A groove of nonpolar side chains with acids along one rim and arginines along the other asks a binder to do several things at once: bury hydrophobic surface in the middle and present opposite charges on either side. Such was the largely helical site addressed here, on an IclR family transcriptional regulator from Actinomycetes.

The target sequence, possibly one domain of the protein, was: MLSPRGPGLRVAAMPYLEDLYEVTHQHVLLAIRDGAEAVLVERISGHSAVEVMYNIGGRLPLLTTGVGRVLLAHSDSQFQEKTVQHAEDPELRTDLANIRRQGVCIYRPGPPWPLVSVAAPIYDHASAVNGALSIIVPEPPAQNPRHLVGAVRMAARGISRSMRNPG

The starting design, an 88-residue minibinder, was: MSRERLRRILERLQEIYEEFQRERRRTGDSSRALSSFLLRAAFLFSRNIESSDYSRFVSELDAIDDDDDNAVDFIESFFERLERRIRR

Predicted complex (target, then binder):
């Protein structure tokens, strides 16, 4: 059984991240939750006008990244409630509920970050979410970002299944 | 979407499916091969199929069971449904 944290997840995920890059040619990110932040576990840099400034091992905010919002949406209710109460964002609670319901996050941080993130949860053997994966594309995107949802979700599902059934 | 475009999409999808079958046989890892197929199929449809058809496809992919035999049956049934649309 592979750990959802660190090297186990990275090894299990890599073929699916490569598949996703191969078909989309966009930036691909893999992150795990570490307390109140996410940690970037892997990235594949695409041929996109937008730059991804996070380095492997670097920390990503939960509120202003797609992978972060996926991780937050699946965190315990006490942590979510504290985070919502402190984040002066009246739509955050609704956004998190939508992420849980839809199994995907499409997030636009807005100026000055000209990007759109499409992110999905990765489930471990106990059906807990401690990892998330995303594609990053430029804003405005060449195609409707909803069109990336299927590929991102299928990659995340493949990783989750690999975590449940390690070789 | 025109019938000609749908026919070309079906041909491309069949090529991806044949690669999936070859990979299953070569490696014995049906789960990995299936996941690669589903990812590639979802992307192919997202770039080439109108919104309502794409939404139906994504919904059907979400319904795929962890059981590899069910997934193969789903894929073959999905191909049959697409072919019926083309023959109209």

All structures and changes in binding were computed, and none was checked by experiment.

In the starting model, the binder's second helix laid Leu38, Leu39, Ala42 and Phe43 on a target surface that included Val23, Gly150, Ala151 and Met154. Binder Arg32 and Arg40 met the target's acidic rim at Asp19 and Glu22, while binder Asp62 and Asp66 faced target Arg153, Arg157, Arg161 and Arg164. Each mutant was made from, and compared with, the best design so far, called the template. Only a mutant that ranked higher passed its swaps on.

The swap S52E, in the binder's third helix, was predicted to be neutral. Neither serine nor glutamate held a lasting contact with the target, so the new charge had no partner. Elsewhere, binder Phe43 reached target Leu148 and binder Asp66 paired with target Arg157, without evident benefit.

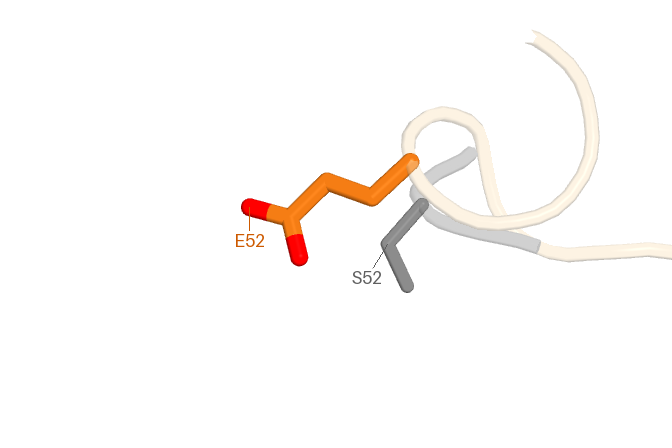
The S52E swap, with the old side chain gray and the new one orange; target residues, blue in close-ups, are too distant to appear here. These views use one predicted model apiece and draw its polar contacts as dashes; only those that persist from model to model count as bonds in the text.

With L61E, further along that helix, computed binding went down. Leucine had rested against target Met154; glutamate kept that contact and added salt bridges to target Arg157 and Arg161. A carboxylate pays heavily for shedding water beside a nonpolar group, and the new ion pairs probably failed to cover that cost.

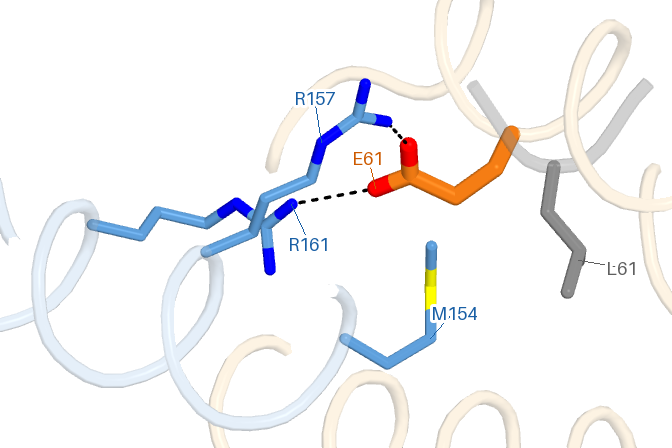
The L61E swap beside target Met154, Arg157 and Arg161.

Mutant D65Q ranked level with the template. The aspartate, in the loop after the third helix, had only grazed target Arg161, and glutamine just brushed target Arg157. Binder Asp68 gained a salt bridge to target Arg161, so neighbouring acids may have made this charge dispensable.

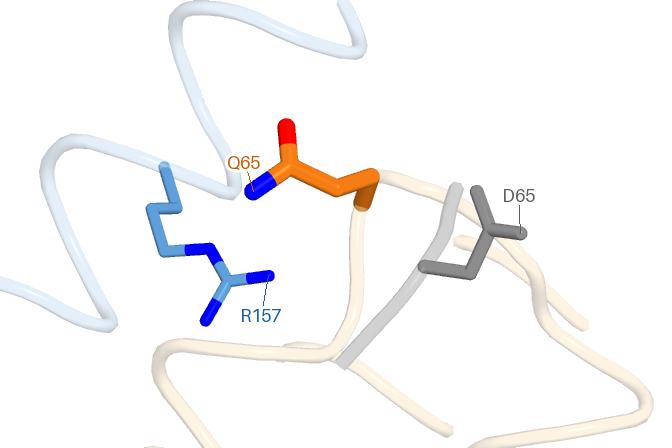
The D65Q swap near target Arg157.

L38I, in the second helix, was predicted to be deleterious. Both isomers lay against target Met154, so the contacts offered no explanation. Isoleucine branches at its beta carbon, close to the backbone, and may have fitted this helical position less comfortably.

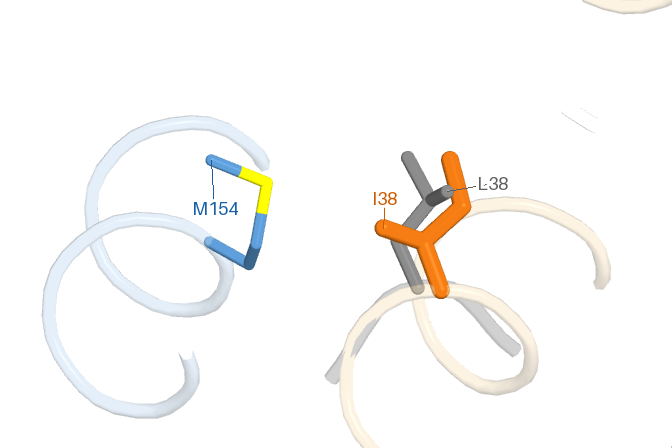
The L38I swap with target Met154.

The double mutant L39I and F43Y ranked higher and became the template. Leu39 had touched target Asp19, Leu20, Val23, Ala151 and Ala155; isoleucine retained Asp19 and Ala155, gave up the others and reached Met154. Tyrosine preserved the ring's contacts with target Val23 and Thr24, added Leu148 and formed a hydrogen bond to Gln143. Either repacking in the groove or the added polar group could have helped, but the swaps arrived together and could not be credited separately.

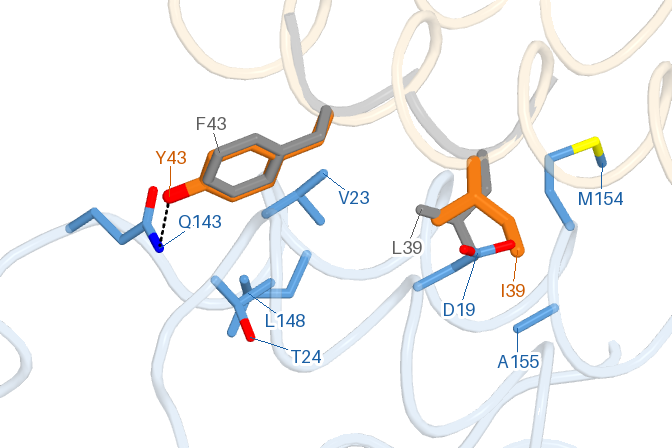
The L39I and F43Y swaps among target Asp19, Val23, Thr24, Gln143, Leu148, Met154 and Ala155.

L38R left computed binding about where it was. Arginine still leaned on target Met154, although its charge came close to target Arg161, and binder Asp66 lost its salt bridge to target Arg164. Like leucine, arginine is unbranched at the beta carbon and offers a stretch of hydrocarbon. Its tolerance, set against the earlier isoleucine result, suggested that shape near the backbone mattered more here than a nonpolar tip.

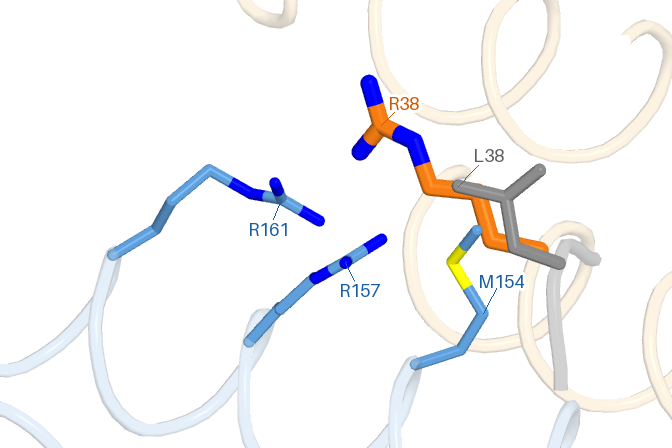
The L38R swap with target Met154, Arg157 and Arg161.

The prediction for S46T, in the second helix, was neutral. Threonine, like serine, sat against target His147 and hydrogen-bonded to its backbone, which probably preserved the role of the small hydroxyl side chain. A bond from this position's own backbone to target His147 disappeared, as did one between binder Tyr54 and target Gly150, at no apparent cost.

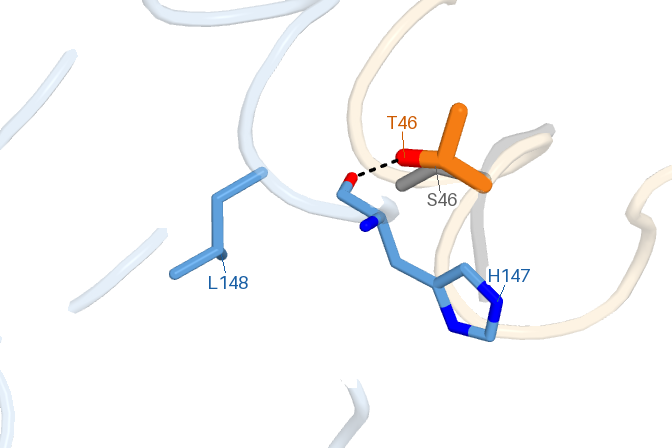
The S46T swap next to target His147 and Leu148.

Mutant S31Q ranked neither higher nor lower. Early in the second helix, serine had scarcely reached target Arg161, whereas the longer glutamine lay against it. Contact between flexible polar side chains often yields little, since both must give up motion and water, and that may have applied here.

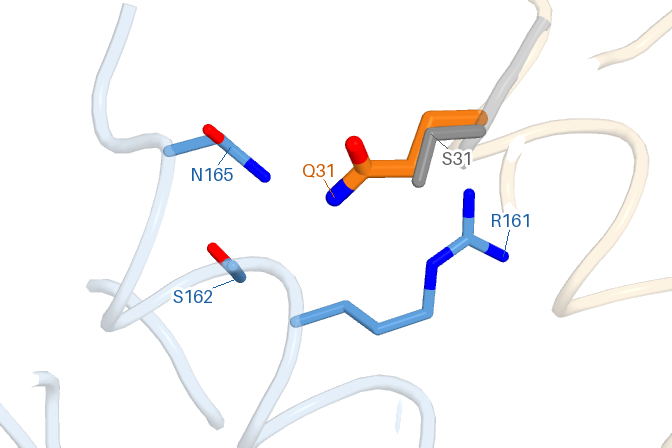
The S31Q swap with target Arg161, Ser162 and Asn165.

Combining Y54F with D66E made no appreciable difference to computed binding. Without its hydroxyl, the ring in the third helix lost its hydrogen bond to the backbone of target Gly150 and barely met that residue. In the loop, glutamate maintained the salt bridges to target Arg161 and Arg164, though not the backbone bond to Arg161. Binder Ser46 also lost its hydrogen bonds to target His147, and binder Asp62 its pairing with target Arg153. These polar links were perhaps worth little, or were offset by new packing between binder Tyr43 and target Ala151.

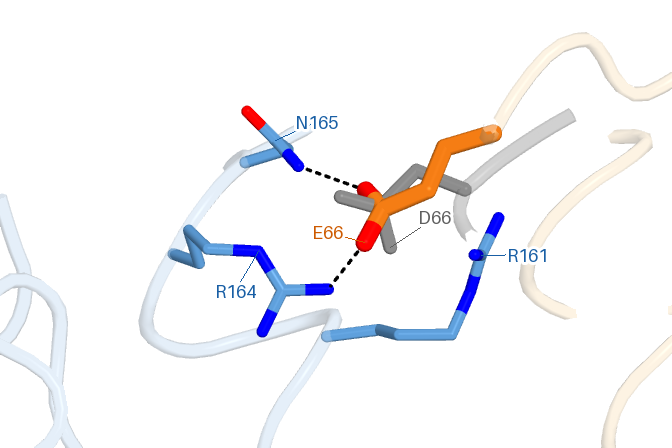
The D66E swap facing target Arg161, Arg164 and Asn165.

Y43F together with Y54F was also predicted to be neutral. Phe43 gave up the hydrogen bond to target Gln143 but still covered Val23, Thr24 and Leu148, and now Ala151 too. Phe54 stayed against target Gly150 without bonding to it. Neither hydroxyl therefore seemed essential, and the work at position 43 was probably done mainly by the ring.

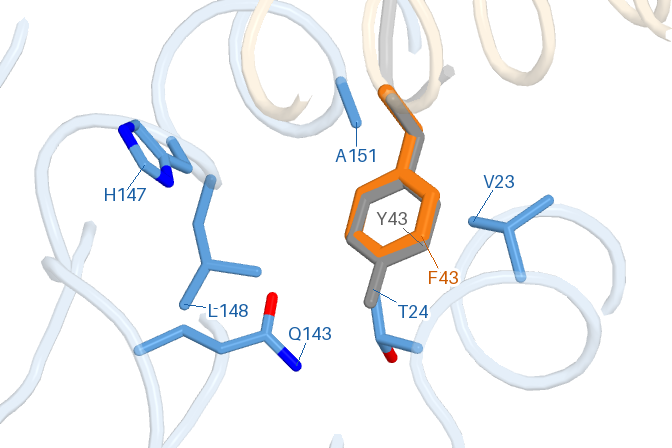
The Y43F swap amid target Val23, Thr24, Gln143, His147, Leu148 and Ala151.

Computed binding went up with A42L, which was carried into the template. From the second helix, alanine had touched only target Gly150; leucine reached Met154 as well. Glycine leaves a hollow on a helix surface, and the larger nonpolar side chain plausibly filled it more completely. Alongside this change, binder Tyr43 settled against target Gln143, and binder Asp66 traded its salt bridge with target Arg161 for one with Arg157.

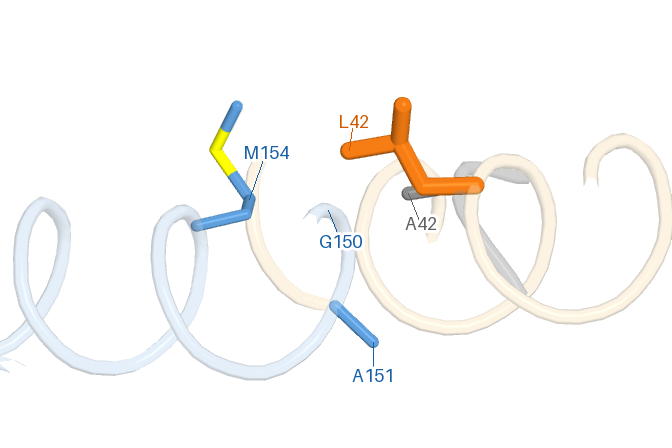
The A42L swap with target Gly150, Ala151 and Met154.

The R32A mutant ranked lower. This second-helix arginine had used its whole length, lying along target Pro15 and Tyr16, hydrogen-bonding to the Pro15 backbone and pairing with Asp19. Alanine managed only a glancing contact with Tyr16. Removing packing and charge complementarity together was the likely cause, although backbone bonds from the binder's loop to the target's arginines were lost too.

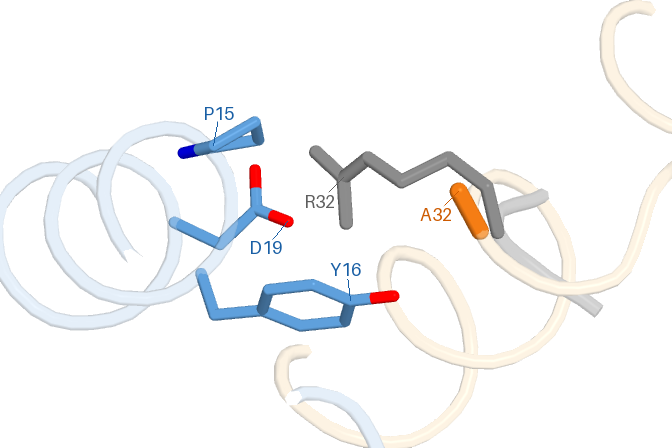
The R32A swap opposite target Pro15, Tyr16 and Asp19.

D62K, a charge reversal in the third helix, was predicted to be deleterious. Aspartate had formed a salt bridge with target Arg153, while lysine merely skimmed target Gly150 and Arg157. Hydrogen bonds from binder Ser46, Asp65 and Asp66 also vanished, although Asp66 regained its ion pair with target Arg161. A positive charge was presumably unwelcome so near the target's arginines.

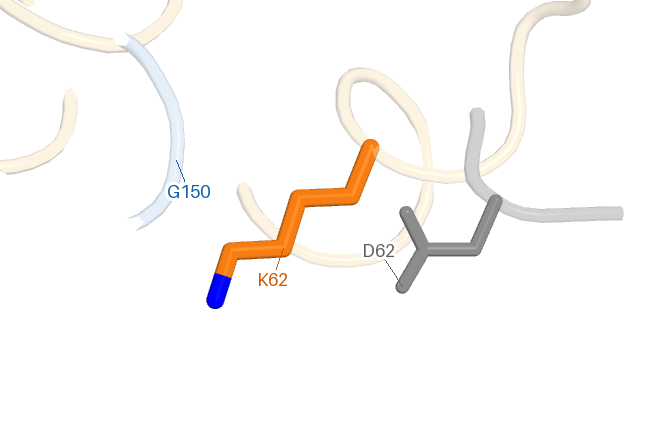
The D62K swap near target Gly150, with the old binder superimposed on the new pose.

When S31Q and L61S were made together, computed binding went down. Gln31 stayed against target Arg161 but lacked the hydrogen bond that serine made in this template. Ser61 kept leucine's backbone bond to target Arg157, while the acidic stretch beyond it lost backbone bonds and shifted its salt bridges. Since S31Q had been neutral on an earlier template and L61E deleterious, suspicion fell on the loss of leucine's nonpolar bulk, though this mutant did not isolate it.

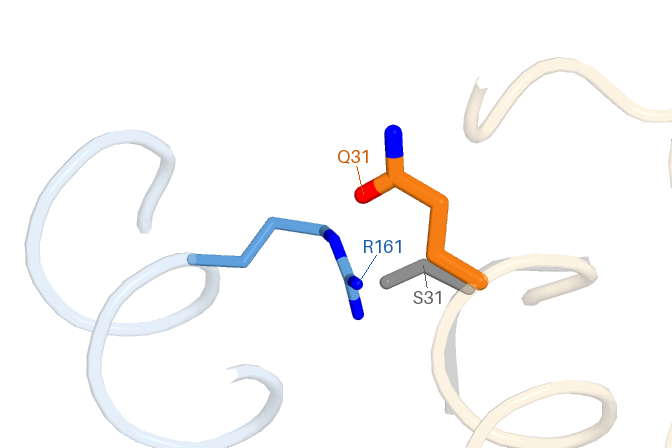
The S31Q swap beside target Arg161.

A mutant carrying D62N and I64T, both in the third helix, ranked with the template. The salt bridge from Asp62 to target Arg153 and the backbone bond from Ile64 to target Arg157 were lost, and neither replacement engaged the target persistently. That tolerance suggested that lysine at position 62 had done harm through its own charge or size, beyond simply removing an ion pair.

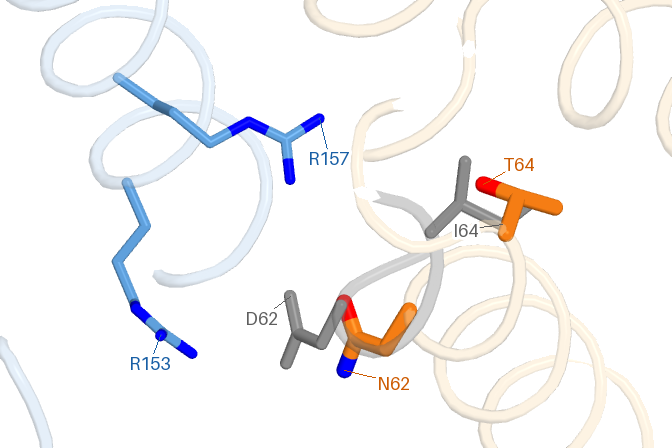
The D62N and I64T swaps with target Arg153 and Arg157.

F45L was predicted to be beneficial, and this mutant became the template. Although position 45 lay in the second helix, neither residue had a stable contact with the target, so direct packing could not explain the gain. Binder Asp62 acquired a salt bridge to target Arg157, while binder Asp65 lost its backbone bond to the same residue. The smaller side chain may have altered how the binder's helices sat together.

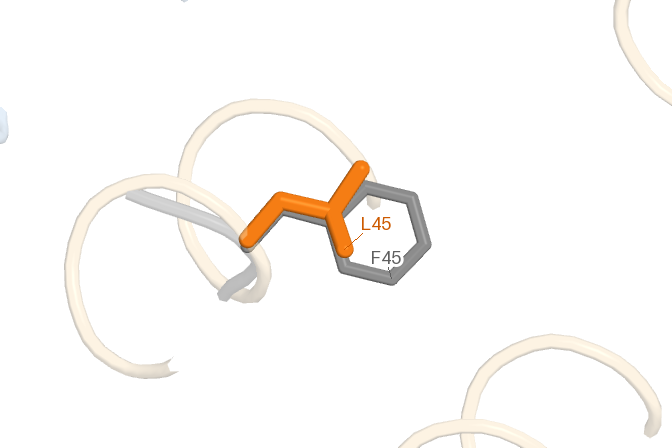
The F45L swap, with no target residue near enough to be shown.

Computed binding held steady with R47S, late in the second helix. Arginine had hydrogen-bonded to target Gln143 and rested on His147; serine retained only the His147 contact. As with the hydroxyl of binder Tyr43, a bond to this glutamine in a target loop appeared to be optional.

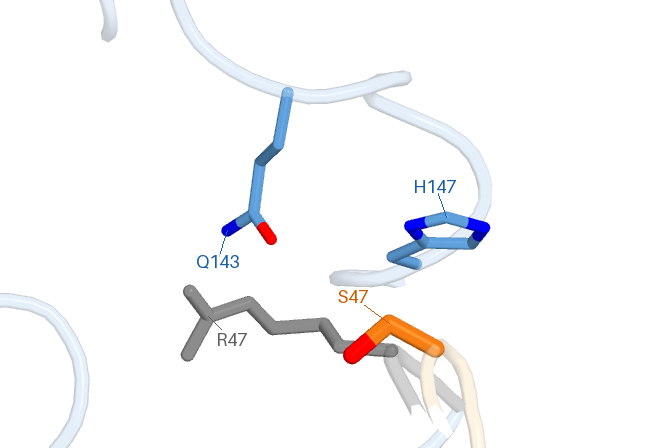
The R47S swap with target Gln143 and His147.

Mutant F78V, altered in the fourth helix, ranked lower. Neither side chain made sustained contact with the target, yet binder Ser46 lost a backbone bond to target His147 and binder Asp62 its salt bridge to target Arg157. Replacing a large ring with a small, beta-branched residue may have loosened the fold that supported the binding face.

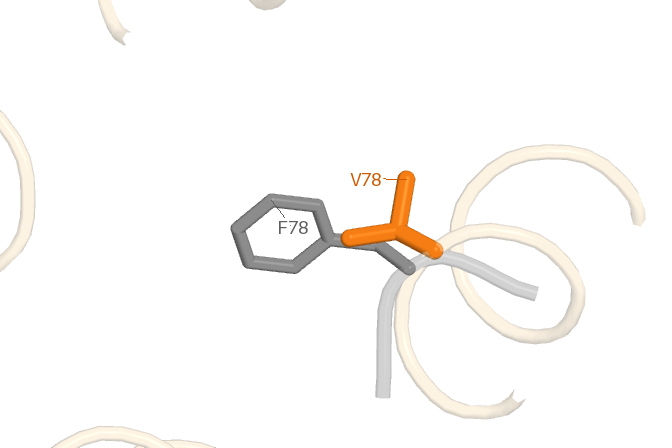
The F78V swap, with no target residue within drawing distance.

The best design overall was the template that had accumulated L39I, F43Y, A42L and F45L. It ranked far higher than the starting design, and its interface was predicted with confidence.

Its sequence was: MSRERLRRILERLQEIYEEFQRERRRTGDSSRALSSFLIRALYLLSRNIESSDYSRFVSELDAIDDDDDNAVDFIESFFERLERRIRR

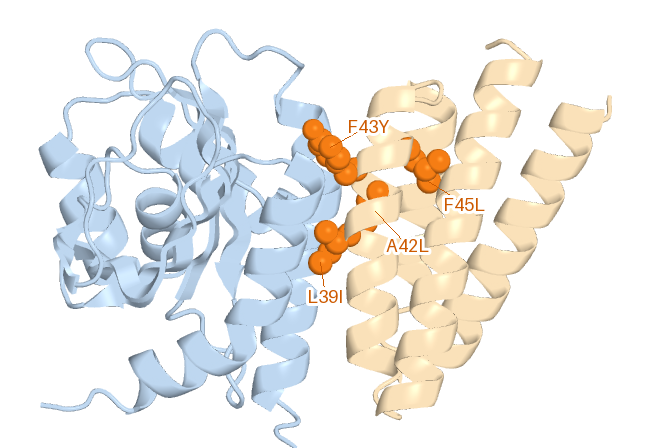
The whole final complex, with the target pale blue, the binder pale orange and the side chains that differ from the start as orange spheres.

Taken together, the predictions favored a nonpolar stripe on the binder's second helix, covering the target from Val23 and Thr24 across to Gly150, Met154 and Ala155. The preferred stripe had leucine at 42 in place of alanine, isoleucine at 39 in company with an aromatic ring at 43, and at 38 a long side chain without beta branching. Leucine at 61 completed the cover of target Met154. At the rims, the models favored binder Arg32 against target Pro15, Tyr16 and Asp19, an acidic or neutral residue at 62, and accepted either acid at 66 opposite the target's arginines. Behind the interface, they preferred leucine at 45 and phenylalanine at 78.

The changes to avoid, by the same predictions, were truncating Arg32, placing isoleucine at 38, making position 61 polar, putting a positive charge at 62 and shrinking Phe78 to valine. Binder positions 31, 46, 47, 52, 54 and 65 tolerated the swaps tried in neutral mutants, suggesting that computed binding at this site depended more on a well-filled nonpolar centre, the arginine anchor and a supporting fold than on extra hydrogen bonds around the edge.